Side-chain changes in a nanobody designed against MJ1213

A histidine on a helix, with hydrophobic side chains and a basic loop nearby, marked the site on the target, the uncharacterized protein MJ1213 of Methanocaldococcus jannaschii. All structures and binding effects described here came from computational prediction, and none from experiment.

Target sequence: MKDRKILNEILSNTINELNLNDKKANIKIKIKPLKRKIASISLTNKTIYINKNILPYLSDEEIRFILAHELLHLKYGKYHINEFEEELLFLFPNKEAILINLINKLHQKK

Starting nanobody (VHH) sequence: EVQLVESGGGVVQPGGSLRLSCAASGFTIRNYITYWYRQAAGIERELIASISPNGGTAYVDSVKGRFTISRDNSENTMYLQMNSLRAEDTGLYYCARPRGPSGELLTDDPYWGQGTLVTVSS

Co-folded model of the target and the binder:
Amino acid sequence: MKDRKILNEILSNTINELNLNDKKANIKIKIKPLKRKIASISLTNKTIYINKNILPYLSDEEIRFILAHELLHLKYGKYHINEFEEELLFLFPNKEAILINLINKLHQKK
Amino acid sequence: EVQLVESGGGVVQPGGSLRLSCAASGFTIRNYITYWYRQAAGIERELIASISPNGGTAYVDSVKGRFTISRDNSENTMYLQMNSLRAEDTGLYYCARPRGPSGELLTDDPYWGQGTLVTVSS
Repeated sequence: MKDRKILNEILSNTINELNLNDKKANIKIKIKPLKRKIASISLTNKTIYINKNILPYLSDEEIRFILAHELLHLKYGKYHINEFEEELLFLFPNKEAILINLINKLHQKK
Repeated sequence: EVQLVESGGGVVQPGGSLRLSCAASGFTIRNYITYWYRQAAGIERELIASISPNGGTAYVDSVKGRFTISRDNSENTMYLQMNSLRAEDTGLYYCARPRGPSGELLTDDPYWGQGTLVTVSS
């Protein structure tokens, strides 16, 4: 199981990379079963939810990608507009390869 | 209404080639990440290739270098060019698009087509 301290460190670093420190610095991570999703974010709860069934199989880089993806929804809304995609690609030049692996893990471990 | 219709499957010998097509309706294919999945008998569907709105592509290792995903935005159609086919490539091939506005990336329940069958046998 991933150490909670490591998860929070990755979150803090990702918030810094996305320049979100001023807006949502108190976002928390909760681990729970999710239906058909790897992760989600709730602005009302100020919480990123990570799928309990998949988390043990994720690398730190995959977790960083998931957190960046969810935090970008805070920055740009729920739609994957050009700015969202460009910023994600800048942080992760290999994002399509990461995504394929994540989706296949979701299919296997859900 | 979102629809995806696969075609181009068939029977081919090992080492052969096929080109699959995925005709999209009810959405503009350029605006969504879209996928090819395959399913062998008795196995869960496997995501094998993706193409993003900006044209970036990715493949699983088992098809990399042999399969090429592409799209024709004027035809609203995605393609999978499959070369150097092997017996393990036999299966039902689906194109897919994420559910949600403009495409949610991190989900396991996309819109699917009906599938097109590829059989690679000697």

Numbering ran sequentially along each chain, without an antibody scheme. Initially, the binder's CDR3 lay against that histidine, His69, and paired with the backbone of target Arg36 and Ile38. CDR2 and framework residues met the target helix from Glu96 to His107. Each round was compared with the reference, the best design so far, beginning with this one.

Round 1. A58Y was predicted to reduce affinity. Binder Ala58, in CDR2, had rested against target Glu96, but the variant could not be placed reliably. A tyrosine ring may have been too large so close to the helix.

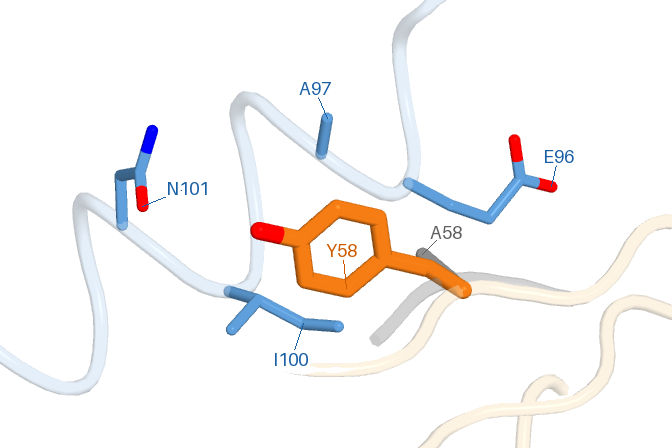
A58Y with target Glu96, Ala97 and Ile100; close-ups show the old side chain in gray, the new one in orange and target residues in blue. Only one of the repeated predictions is pictured each time, with dashes for its possible hydrogen bonds; the text follows the consensus of the predictions, so the two can differ.

Round 2. Modeling suggested that P53Y + P101F + S102K loosened binding. Binder Pro53, in CDR2, had lacked a stable partner, while in CDR3 Pro101 had leaned on target Tyr79 and Ser102 had grazed target His80. Removing two prolines may have relaxed both loops, but the new arrangement was too uncertain to tell.

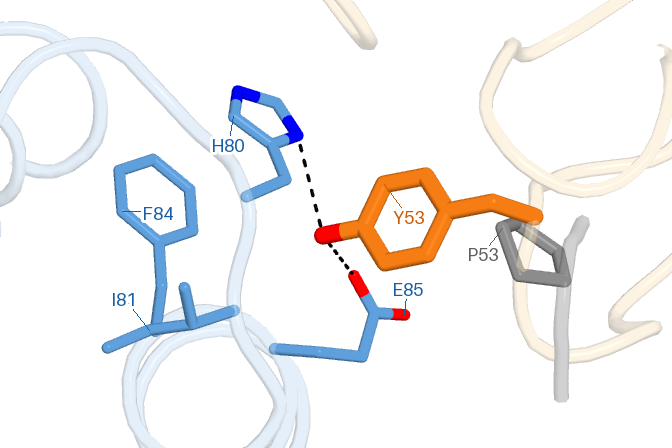
P53Y with target His80, Ile81, Phe84 and Glu85.

Round 3. A58R + L105I + L106Y was computed to be detrimental to binding. Besides enlarging binder Ala58, it replaced two CDR3 leucines: Leu105 had contacted target His69, His80 and Leu99, and Leu106 had contacted target Ile38 and His69. No dependable geometry emerged, and no single change could be blamed.

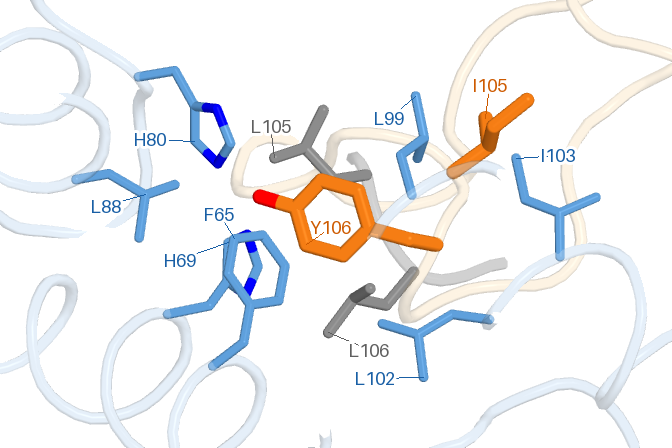
L106Y and L105I with target Phe65, His69, His80 and Leu99.

Round 4. Following L106Q, the nanobody was expected to bind about as tightly as the reference, which was retained. Binder Leu106 had formed a backbone hydrogen bond with target Ile38. Glutamine could in principle keep that bond, although its placement remained unresolved.

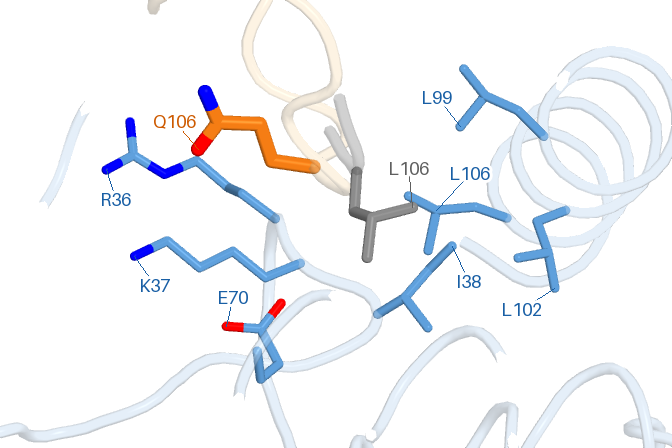
L106Q with target Arg36, Lys37, Ile38 and Glu70.

Round 5. Making N54D left predicted binding about level, and the change was not kept. In CDR2, Asn54 had only skimmed target Leu89 and Glu96. Aspartate brought a negative charge near that glutamate, a cost perhaps offset by new hydrogen bonds from binder Ser52 to target Lys95 and from binder Pro101 to target Tyr79.

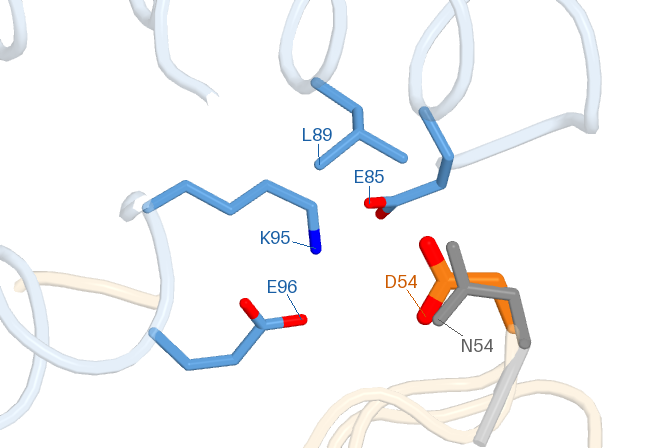
N54D with target Leu89, Lys95 and Glu96.

Round 6. In mutant N54G + G56A + E104G, computed binding was diminished. The original residues had been peripheral, with binder Asn54 and Gly56 near target Glu96, and binder Glu104 near target His69 and His80. These faint contacts did not explain the loss, and the variant's position was uncertain.

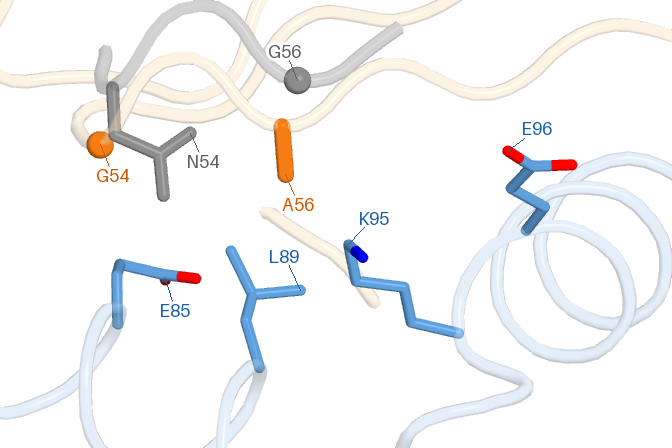
G56A and N54G with target Leu89, Lys95 and Glu96.

Round 7. I33Y + G103P + D108I was predicted to enhance affinity and became the reference. In CDR1, Ile33 had scarcely reached target Leu99, whereas tyrosine lay against it and hydrogen-bonded to target Glu85 and Lys95, a plausible match of ring and hydroxyl to a mixed surface. In CDR3, Pro103 traded a backbone hydrogen bond to target His80 for nonpolar contact with target Ile81 and Phe84. Binder Ile108 gave up a salt bridge to target Lys110, kept its backbone pairing with target Arg36, and met target Lys37 and Ile54. The three contributions could not be separated.

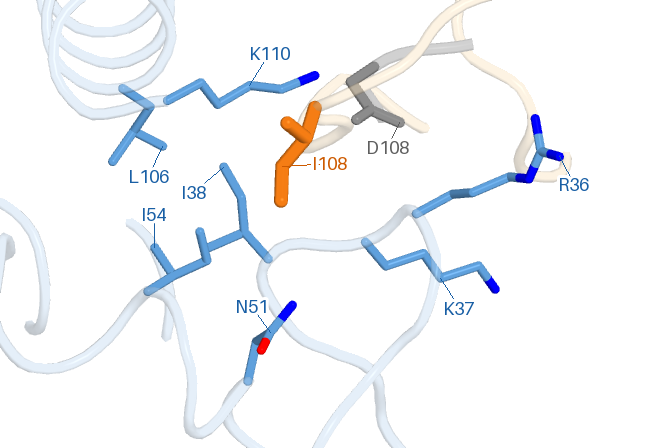
D108I with target Arg36, Lys37, Ile54 and Lys110.

Round 8. The modeled complex suggested that L105I tightened binding, and the change was carried forward. Both isomers contacted target Phe65, His69 and Leu99. Backbone hydrogen bonds appeared from binder Pro103 to target His69 and from binder Leu106 to target Ile38, while binder Thr107 lost its bond to target Arg36. The β-branched side chain may have helped by positioning the neighboring backbone.

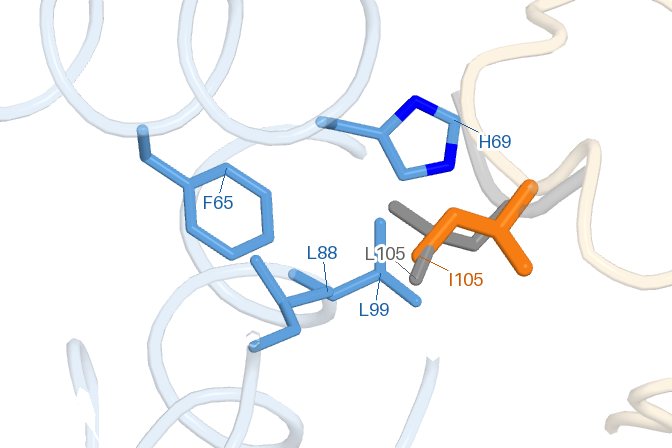
L105I with target Phe65, His69, Leu88 and Leu99.

Round 9. P103S was computed to benefit binding and entered the reference. Like proline, binder Ser103 contacted target Phe84 and bonded through its backbone to target His69, but its hydroxyl added a hydrogen bond to the backbone of target Lys78. Binder Ser52 and Asn54 also gained bonds to target Lys95. These polar links probably outweighed losses elsewhere, including the bond from binder Leu47 to target Asn104.

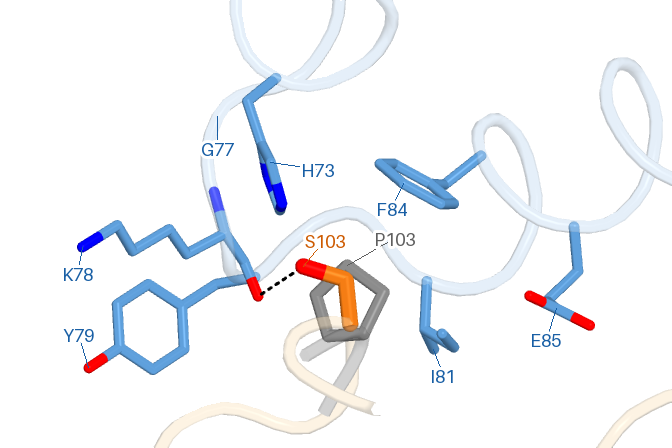
P103S with target Lys78, Ile81 and Phe84.

Round 10. Following Y35W + N54W + I108F, the nanobody was expected to bind far less tightly. Binder Trp35, in CDR1, reached target Ile103, where tyrosine had only brushed target Leu99. Binder Trp54 left target Lys95 for Asn82 and Glu85, and binder Phe108 kept its backbone bond to target Arg36 but no longer rested against it. Binder Tyr33 lost its hydrogen bond to target Glu85, suggesting that the combined bulk shifted the interface.

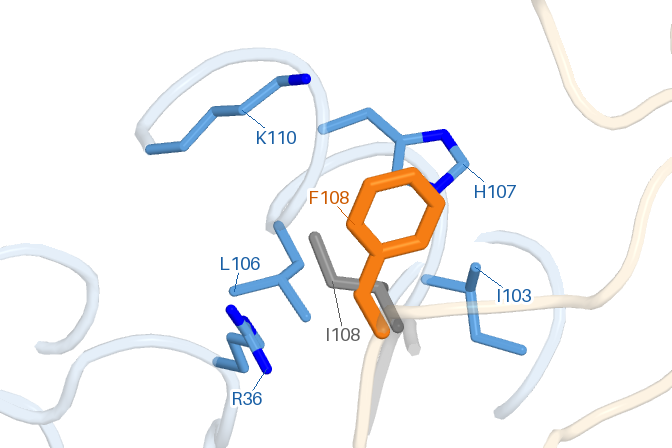
I108F with target Arg36, Leu106 and His107.

Round 11. Making N54G + P101G + T107S lowered predicted binding sharply. The glycines lost the hydrogen bond to target Lys95 and the contact with target Lys78, respectively, and binder Ser107 did not retain threonine's bond to the backbone of target Arg36. Greater loop flexibility may have compounded these losses.

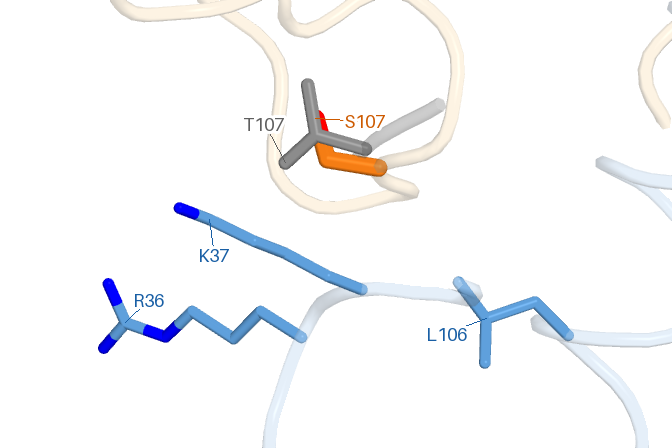
T107S with target Arg36, Lys37 and Leu106.

Round 12. In mutant P101K, modeled binding was diminished. Binder Pro101 had sat against target Lys78, and lysine placed a second positive charge there. Repulsion, the loss of proline's rigidity, or both could have been responsible.

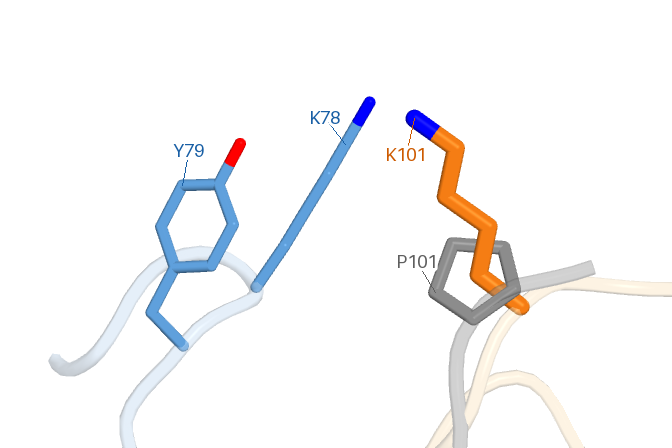
P101K with target Lys78 and Tyr79.

Round 13. N54F + S102F + I108L was predicted to reduce affinity greatly. Binder Phe54 contacted target Asn82 and Glu85 but lost the hydrogen bond to target Lys95. Binder residue 102 moved from target Ile81 to Tyr79 and His80, while binder Leu108 kept its backbone pairing but exchanged target His107 for Ile38 and Ile54. Together, the new contacts apparently failed to make up for those displaced.

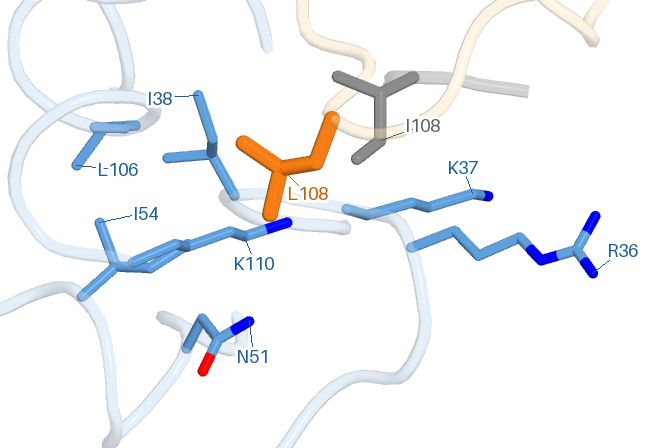
I108L with target Arg36, Ile38, Ile54 and Leu106.

Round 14. The modeled complex suggested that N54G alone loosened binding. Glycine made no lasting contact, and target Lys95 lost its hydrogen bonds to both binder Asn54 and Ser52. Given the earlier tolerance of aspartate, a small polar side chain seemed to suit this position.

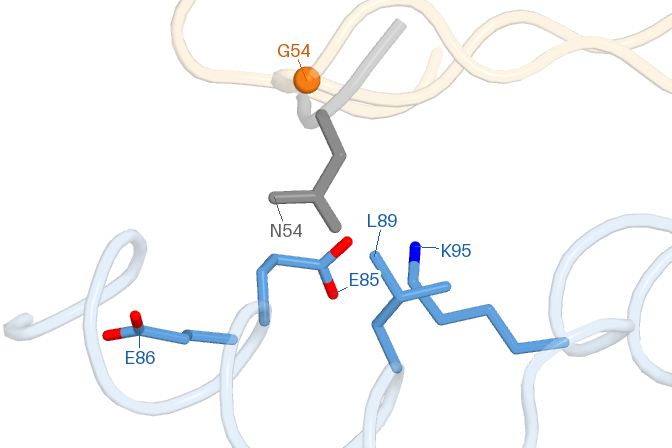
N54G with target Glu85, Leu89 and Lys95.

The best design was the reference from round 9, which carried I33Y + G103S + L105I + D108I relative to the start. Its predicted binding was far better than that of the starting design, and its interface was modeled with moderate confidence.

Final sequence: EVQLVESGGGVVQPGGSLRLSCAASGFTIRNYYTYWYRQAAGIERELIASISPNGGTAYVDSVKGRFTISRDNSENTMYLQMNSLRAEDTGLYYCARPRGPSSEILTIDPYWGQGTLVTVSS

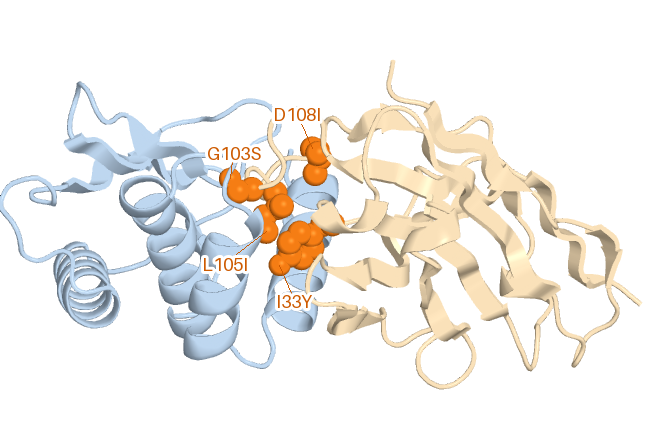
The final complex, with the target in pale blue, the binder in pale orange and side chains that differ from the start as orange spheres.

Overall, the predictions favored a CDR3 that paired with the backbone of target Arg36 and Ile38, placed isoleucine at binder position 105 against target His69 and Leu99, and offered a serine hydroxyl at 103 to the backbone of target Lys78. Binder Tyr33, spanning target Glu85, Lys95 and Leu99, and binder Ile108, against target Arg36, Leu106 and His107, were favored only as parts of a combination. Small polar residues at binder positions 52 and 54 suited target Lys95. The predictions disfavored glycine at binder position 54, tyrosine in place of Ala58 and lysine in place of Pro101, as well as combinations that introduced several large aromatics or glycines.